# Fitting a minibinder to the surface of UreF

The binder covered a mixed surface on the urease accessory protein UreF from Photobacterium. A short exposed strand offered backbone hydrogen bonds, neighboring helices presented hydrophobic side chains, and a loop carrying charged residues lay to one side. No experimental measurements were used: all structures and binding effects are computational predictions.

Target sequence: MKIVKNNLYHLLQLCQFSDSAIPIGSFAFSNGLESAIQLNVVTDEVSLKHFILVALKQSSYLDGVYVNHAYRQAKRADLDGLLALDKSYNSKRVGKELQLMSSRIGNKLASLFLHMHDSMLLRDYLALAKKQGVAVSHPIVHGIIFNELALSEQEAFAIYQYGSASMILSAAVRLMRIDHYQTQRVLFEVNQTVDGYYDKVKSMDTIETHSFAPVFDCLISHHVDAHVRMFMN

Starting binder, 86 residues: MAEQIEEAVKNGENFRETRKLNEDIDVIVLAKVNAELGRVSIAALFEFPDGSELPLFSFHMRRDSPRLSAVATFTEEAVKELERKF

The two are predicted to dock like this:
């Protein structure tokens, strides 16, 4: 079945692919919120908002860059380029658990999408990656899917960040005393940062990158910000 | 620590060091060299008694990056700051 594109269908697809109900293992990906609570870094709505702002910043500078590049390679139907992106992304996951987690999300999202839509590009990429022994990751699959749906690169970037924030907020409801009114206020406020981060990262390559966990950034944020400026320049 | 990281990377060797922060938390510092790609990753993570890990930061660069010294220095300073906090 070919994808019918109009303004309403486009909007509904953005809604569908922003939905945290997509079964990709949300609890395992609180981005360290549980640890942040145990370490007294996150204690209330204000500190939770700060934690999420840091998480979105760090996701933008690593995963967001890879989403953008995967979208572009998918647009070119460049399977070898996509494979190189996954090799590069996986090399930056220096812990075994991080590599396995990203691969599990990537495989689940790819499988889910192929149940909804017959994508030759995604099928061929998965076959190539398997043949070459390369783990498929979340940001690369996400970029492929948004290109296959004829959604924009900006939308792929934004929905990726929205999913990250939503996952943390869902965990916060379970782990701390916060209600859904508070989570919606936080979400409303943090979503304002996404456009600015996209503008900063849209021209970045994948060769020199960095990542700071939200709990670490919260613990020593002044020190981190100074070195990030020096490293990026 | 910073000089050891730089020397390991210069020699094409991986680096690993563990520092105990308290009874419940170790910090692990890693440098991994990929000689074929000419790349290096420098990272730190918490390790807990059950063996679980929480990544703290990572930097990825060319092995000959002029930023290597700054990243190694950042890593040493970050570990010292964590030692003060825990």
């Amino acid at each position: 079945m070919k994808i019918v594109k109009n303004n309403l269908y486009h909007l509904l697809q953005l809604c569908q692919f922003s939905d945290s109900a997509i079964p990709i293992g949300s609890f395992a990906f609180s981005n360290g919120l549980e640890s942040a609570i145990q370490l007294n870094v996150v204690t209330d709505e204000v500190s939770l908002k700060h934690f999420i702002l840091v998480a979105l910043k760090q996701s933008s500078y690593l995963d967001g860059v890879y989403v953008n590049h995967a979208y572009r390679q998918a647009k070119r139907a460049d399977l070898d380029g996509l494979l190189a992106l996954d090799k590069s992304y996986n090399s930056k996951r220096v812990g075994k658990e991080l590599q396995l987690m990203s691969s599990r999300i990537g495989n689940k999202l790819a499988s889910l999408f192929l149940h909804m839509h017959d994508s030759m590009l995604l099928r061929d990429y998965l076959a190539l990656a398997k043949k070459q022994g390369v783990a498929v990751s979340h940001p690369i699959v996400h970029g492929i899917i948004f290109n296959e749906l004829a959604l924009s690169e900006q939308e792929a970037f934004a929905i990726y960040q929205y999913g990250s924030a939503s996952m943390i907020l869902s965990a916060a409801v379970r782990l701390m005393r916060i209600d859904h009114y508070q989570t919606q206020r936080v979400l409303f406020e943090v979503n304002q940062t996404v456009d600015g981060y996209y503008d900063k990262v849209k021209s970045m390559d994948t060769i020199e990158t960095h990542s700071f966990a939200p709990v670490f950034d919260c613990l020593i944020s002044h020190h981190v910000d100074a070195h990030v400026r020096m490293f990026m320049n | 620590m910073a000089e050891q990281i730089e020397e390991a990377v210069k020699n094409g060797e991986n680096f690993r060091e563990t520092r105990k922060l308290n009874e419940d938390i170790d910090v692990i510092v890693l440098a991994k060299v990929n000689a074929e790609l000419g790349r290096v990753s420098i990272a730190a993570l918490f390790e807990f008694p059950d063996g679980s890990e929480l990544p703290l930061f990572s930097f990825h660069m060319r092995r000959d990056s002029p930023r290597l010294s700054a990243v190694a220095t950042f890593t040493e300073e970050a570990v010292k700051e964590l030692e003060r906090k825990f």

At the start, the binder's fourth strand paired with the UreF backbone at Thr209, Ser211 and Ala213, while its second helix lay against UreF Phe212, Phe216 and Phe231. Each step altered the running best, initially this starting design. Substituted positions always belong to the binder.

## 1. Ala43→Phe

For Ala43→Phe, the predicted binding verdict was favorable. Alanine, on the third strand, had touched only UreF Val94, whereas the ring also reached UreF Lys92. The gain probably came from covering more nonpolar surface, which a lysine's hydrocarbon stem can supply. This variant became the running best.

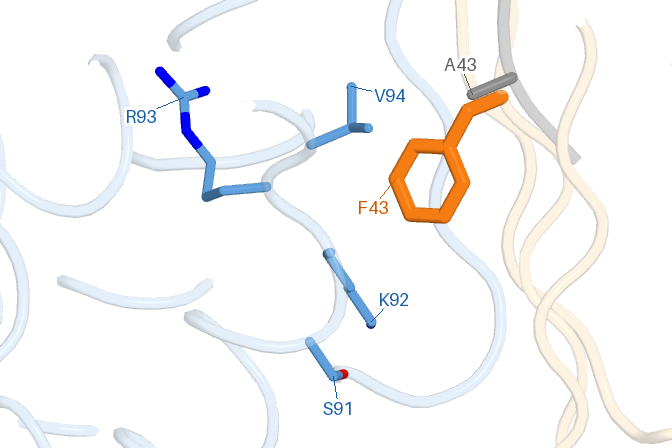
Ala43→Phe beside UreF Lys92 and Val94, with the old side chain gray, the new one orange and target residues blue. Here and below, any dashes link polar atoms that lie close in one sampled model; only those that persist from model to model count as bonds in the text.

## 2. Arg39→Thr, Phe43→Ser, Lys85→Arg

With Arg39→Thr, Phe43→Ser and Lys85→Arg, binding was predicted to be looser than in the running best. Thr39 gave up the contact with UreF Ile207, and Ser43 that with Lys92. Arg85 still touched UreF Leu219 but lacked lysine's hydrogen bond to its backbone. Any of these losses could have contributed, and the variant was dropped.

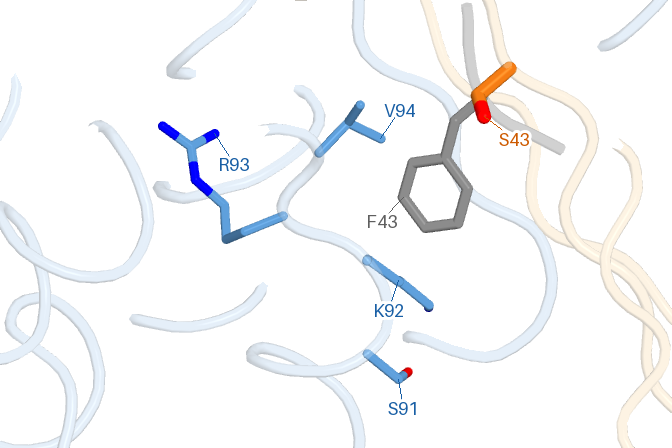
Phe43→Ser near UreF Lys92 and Val94.

## 3. Glu53→Ile

The Glu53→Ile variant was computed to bind about as well as the running best. Glutamate, on the fourth strand, had only grazed UreF Gly95 and Lys96, and isoleucine only grazed Val94. A hydrophobic side chain apparently had little to bury here, and Glu53 stayed.

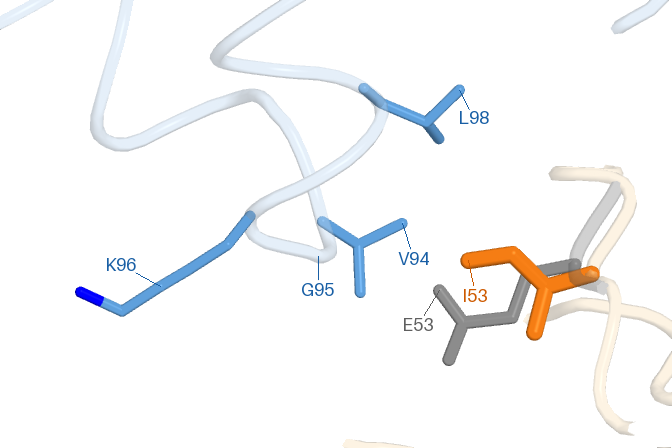
Glu53→Ile near UreF Val94, Gly95 and Lys96.

## 4. Phe46→Leu, Phe57→Tyr, Ala78→Leu, Lys85→Arg

Together, Phe46→Leu, Phe57→Tyr, Ala78→Leu and Lys85→Arg disfavored predicted binding. Leu46 no longer reached UreF Leu219, although Arg85 preserved its own contacts there. Tyr57 stayed against UreF Phe212 and Phe216, bringing a hydroxyl into hydrophobic surroundings. Leu78 added contacts with UreF Ile220 and Val224, while binder Phe74 and Glu81 lost Val224, so the larger side chain may merely have displaced its neighbors. None was kept.

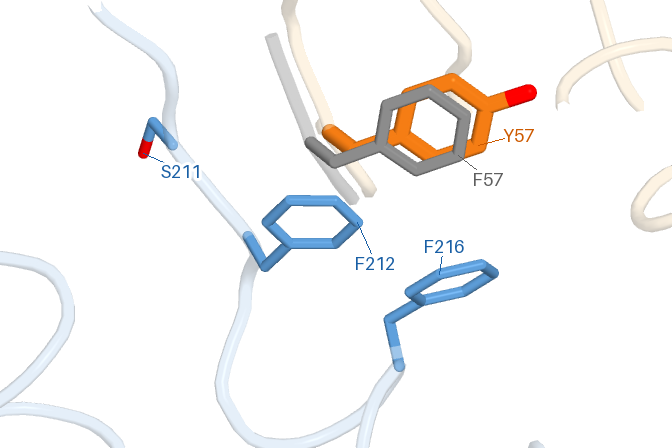
Phe57→Tyr beside UreF Phe212 and Phe216.

## 5. Leu56→Phe, Ser58→Gln, Phe59→His, Phe74→Thr

In the model, Leu56→Phe, Ser58→Gln, Phe59→His and Phe74→Thr left the binder far worse at binding. The variant could not be placed reliably, so its contacts were unknown. Leu56 and Ser58 had paired with the target strand, and both Phe59 and Phe74 had rested on UreF Phe212. Enlarging the first pair while making the second polar plausibly disrupted the center of the interface. The set was discarded.

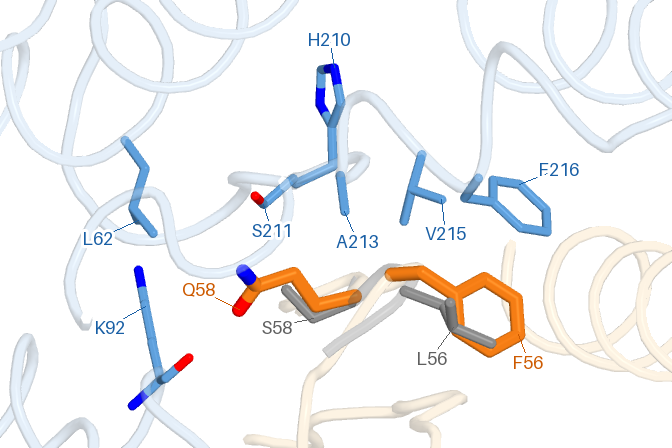
Leu56→Phe and Ser58→Gln, laid onto the earlier design's pose, near UreF Ser211, Ala213 and Phe216.

## 6. Phe46→Leu, Leu54→Phe, Ala78→Gly, Phe86→Tyr

For Phe46→Leu, Leu54→Phe, Ala78→Gly and Phe86→Tyr, the computed verdict was unfavorable, again with an uncertain binding position. Previously, Phe46 and Phe86 had touched UreF Leu219, Leu54 had met Asn31 and Val215, and Ala78 had met Phe216. Altered packing, or a helix loosened by glycine, might have been responsible. The running best stood.

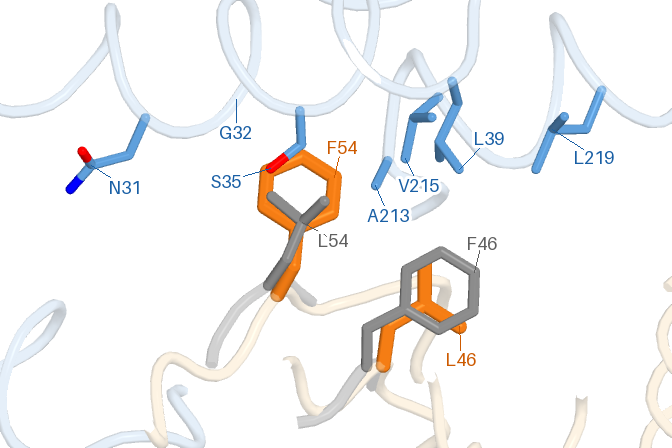
Leu54→Phe and Phe46→Leu near UreF Asn31, Val215 and Leu219.

## 7. Arg39→His, Leu45→Phe, Pro55→Glu, Ala70→Glu

Arg39→His, Leu45→Phe, Pro55→Glu and Ala70→Glu gave much tighter predicted binding. Glu55 traded proline's contact with UreF Leu98 for a salt bridge to Arg93 and a hydrogen bond to Ser211, a good match for a carboxylate. Removing proline may also have suited the strand. Glu70 reached UreF Phe231, which alanine had not, while His39 and Phe45 maintained contacts with Ile207 and Val94, respectively. The individual contributions were unresolved, and all four were carried forward.

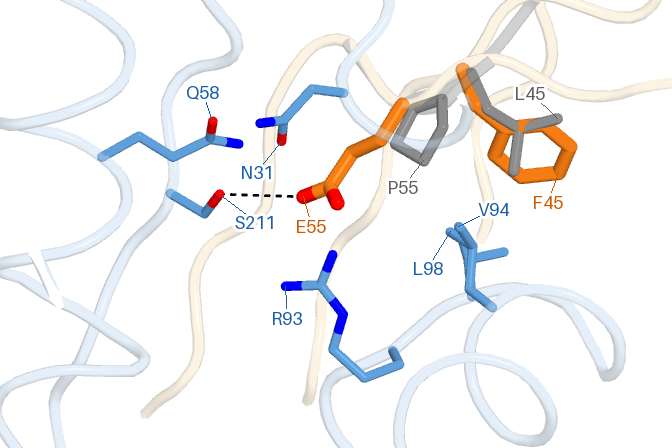
Pro55→Glu and Leu45→Phe near UreF Arg93, Val94 and Ser211.

## 8. Leu56→Phe

Evaluated alone, Leu56→Phe was predicted to be strongly detrimental. It retained the backbone bond to UreF Ala213 and the packing on Phe216, and added Val215, Leu219 and Ile220. However, binder Ala78 lost Phe216 and Phe86 lost Leu219. The ring probably crowded a space that leucine already filled well, which may also have mattered in step 5. Leu56 remained.

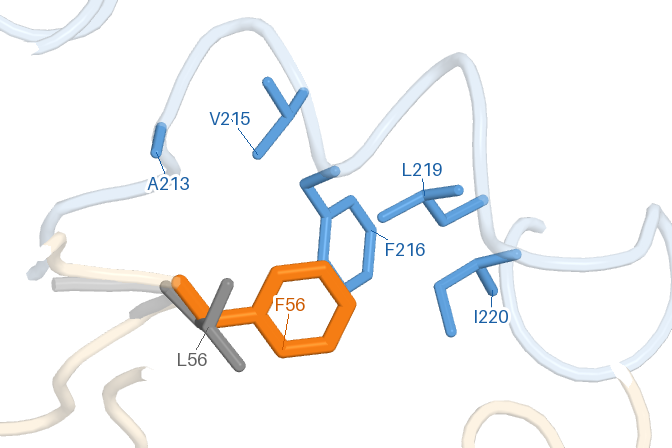
Leu56→Phe among UreF Val215, Phe216, Leu219 and Ile220.

## 9. Phe43→Ala, Phe45→Leu, Glu55→Pro, Glu70→Ser

The combination of Phe43→Ala, Phe45→Leu, Glu55→Pro and Glu70→Ser strongly disfavored modelled binding. Ala43 lost UreF Lys92, Leu45 scarcely reached Val94, and Ser70 only brushed Phe231. Pro55 returned to UreF Leu98 without the bonds to Arr93 and Ser211. Largely undoing earlier substitutions thus supported their collective value, and the running best was retained.

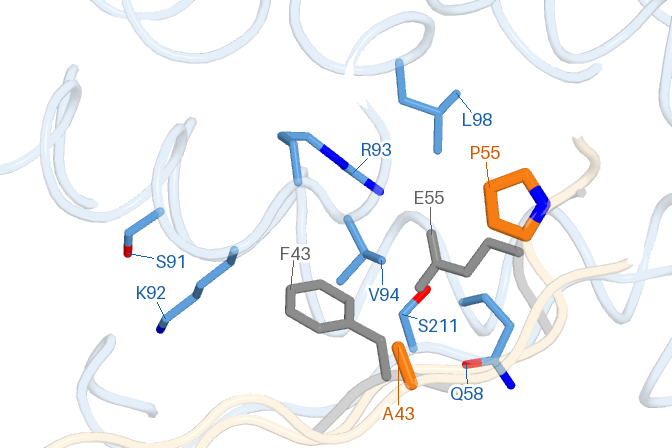
Glu55→Pro and Phe43→Ala near UreF Lys92, Arg93, Val94 and Ser211.

## 10. Phe59→Ile, Ser69→Pro, Lys85→Leu

In the model, Phe59→Ile, Ser69→Pro and Lys85→Leu left the binder far better at binding. Ile59, a branched residue well suited to strands, kept UreF Phe212 and Phe231 while releasing His210. Leu85 settled against UreF Leu219, a hydrophobic partner that lysine had lately only skimmed. Position 69 had no lasting target contact before or after, so any effect was presumably indirect. Elsewhere, binder His39 gained a hydrogen bond to UreF Ser91, and Phe74 reached Met232. The three together became the running best.

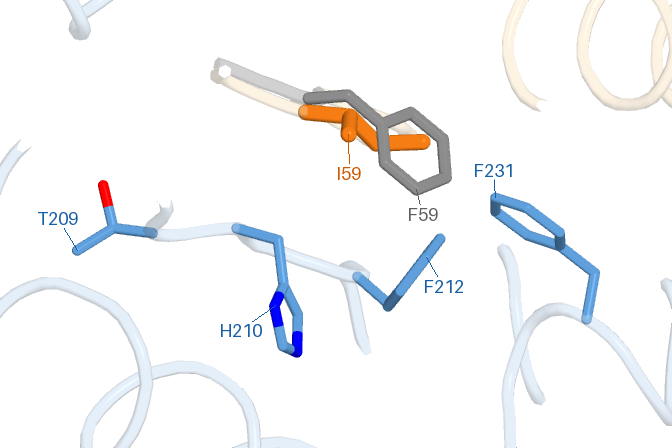
Phe59→Ile near UreF His210, Phe212 and Phe231.

## 11. Ser58→His, Met61→Lys, Arg62→Val

For Ser58→His, Met61→Lys and Arg62→Val, the predicted verdict was strongly unfavorable. Lys61 formed a salt bridge with UreF Glu208, and Val62 shifted from Ile207 to Glu208. His58 kept its backbone pairing but pressed against UreF Leu62, Lys92, His210 and Ser211. Meanwhile, binder His39 and Glu55 lost their hydrogen bonds, and Phe46 lost UreF Leu219. Bulk at position 58 may have shifted the binder. The set was dropped.

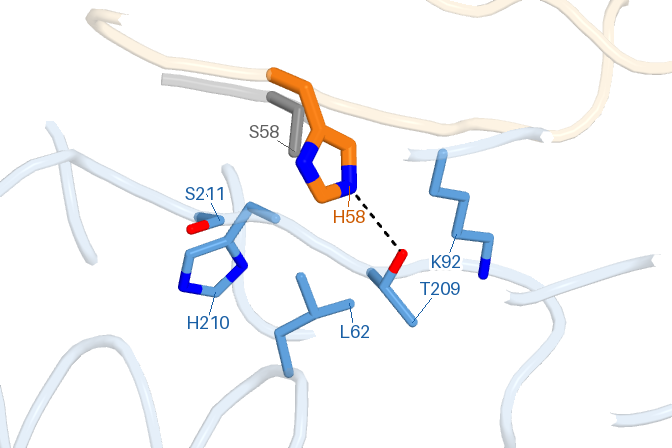
Ser58→His among UreF Leu62, Lys92, His210 and Ser211.

## 12. Arg62→Lys, Ala78→Leu, Glu81→Phe

Arg62→Lys, Ala78→Leu and Glu81→Phe gave much looser predicted binding. Lys62 made only slight contact with UreF Ile207, and Leu78 met Phe216 as alanine had. Phe81 reached UreF Ile220 and removed a negative charge near Asp225, both seemingly helpful. The contacts did not explain so large a decline, although crowding at position 78 was possible. Nothing was carried forward.

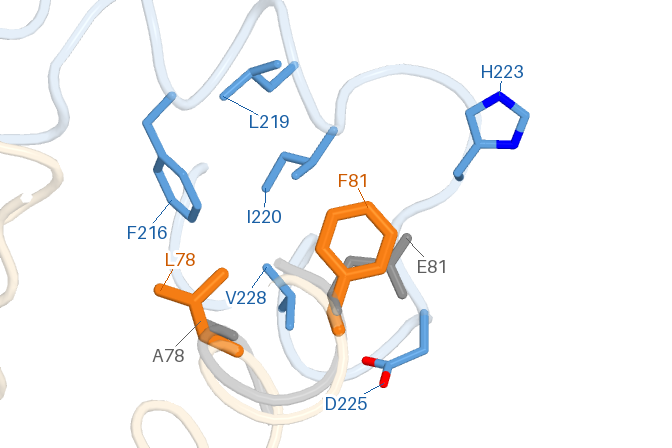
Glu81→Phe and Ala78→Leu near UreF Phe216, Ile220, His223 and Asp225.

## 13. Leu85→Met

The computed effect of Leu85→Met was inconsequential. The longer, flexible methionine kept UreF Leu219 and extended to Ile220 and His223. Either hydrophobic residue apparently served at this end of the helix, and Leu85 stayed.

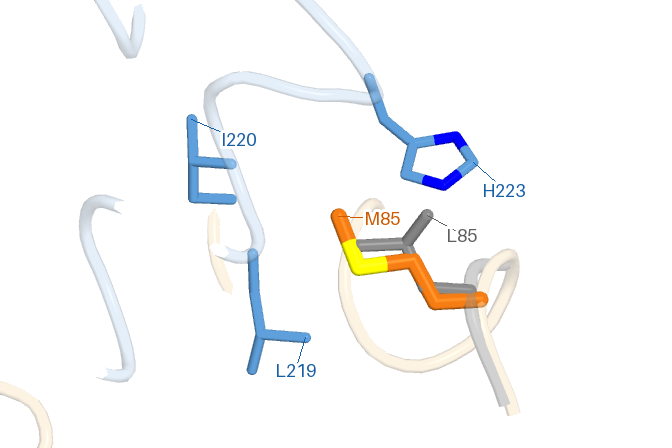
Leu85→Met beside UreF Leu219, Ile220 and His223.

## 14. Phe43→Tyr, Arg67→Gln, Glu81→Arg

Phe43→Tyr, Arg67→Gln and Glu81→Arg disfavored predicted binding. Tyr43 kept its packing and added hydrogen bonds to the backbone of UreF Ser91 and Lys92, while Arg81 bonded to that of His223. Gln67 lost arginine's faint contacts with UreF Glu208 and Phe231. Binder Glu55 also lost its salt bridge to UreF Arg93, perhaps outweighing the new bonds. The running best was unchanged.

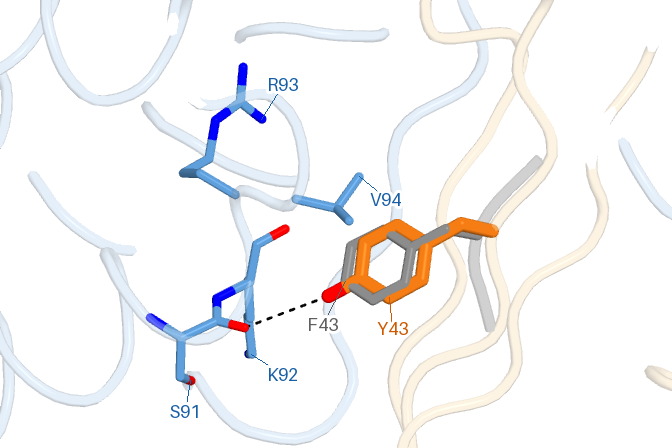
Phe43→Tyr near UreF Ser91, Lys92 and Val94.

## 15. Phe57→Tyr, Arg67→Asn, Arg84→Ala

In the model, Phe57→Tyr, Arg67→Asn and Arg84→Ala left the binder worse at binding. The replaced arginines had made only marginal contacts, and these disappeared. Tyr57 still met UreF Phe212 and Phe216, but binder Phe74 moved from Val228 and Met232 toward His223 and His227. As in step 4, the hydroxyl may have disturbed the hydrophobic cluster, though it was never tested alone. The variant was set aside.

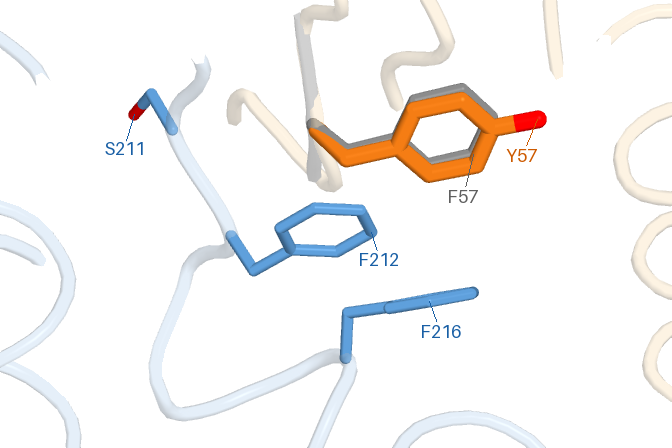
Phe57→Tyr beside UreF Ser211, Phe212 and Phe216.

## The final design

The best design overall came from step 10 and combined the substitutions of steps 1, 7 and 10. It was predicted to bind far better than the start, with a confidently modelled interface.

Final sequence: MAEQIEEAVKNGENFRETRKLNEDIDVIVLAKVNAELGHVSIFAFFEFPDGSELELFSIHMRRDSPRLPEVATFTEEAVKELERLF

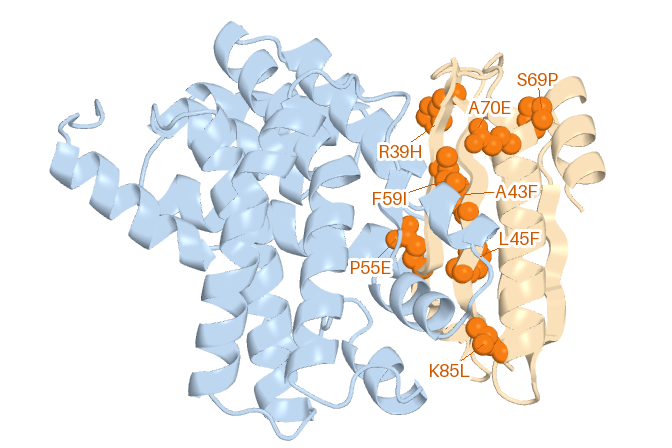
The final complex, with UreF pale blue, the binder pale orange and side chains differing from the start shown as orange spheres.

## What UreF wants from a binder

The predictions favored strand pairing through binder Leu56, Ser58 and His60, flanked by well-fitted hydrophobic side chains. Phe57, Ile59, Phe74 and Ala78 covered the patch formed by UreF Phe212, Phe216 and Phe231. Phe46, Phe86 and leucine or methionine at position 85 covered UreF Leu219.

At the target's loop, the favored design placed Phe43 against Lys92 and Val94, Phe45 against Val94, Glu55 opposite Arg93, and His39 beside Ser91. Of these, only Phe43 showed a predicted benefit in isolation.

The clearest thing to avoid was phenylalanine at position 56. Larger residues at 58 and 78, tyrosine at 57, and leucine at 46 also accompanied weaker predicted binding, though always alongside other substitutions. Additional contacts were no guarantee of improvement, especially when they displaced existing ones.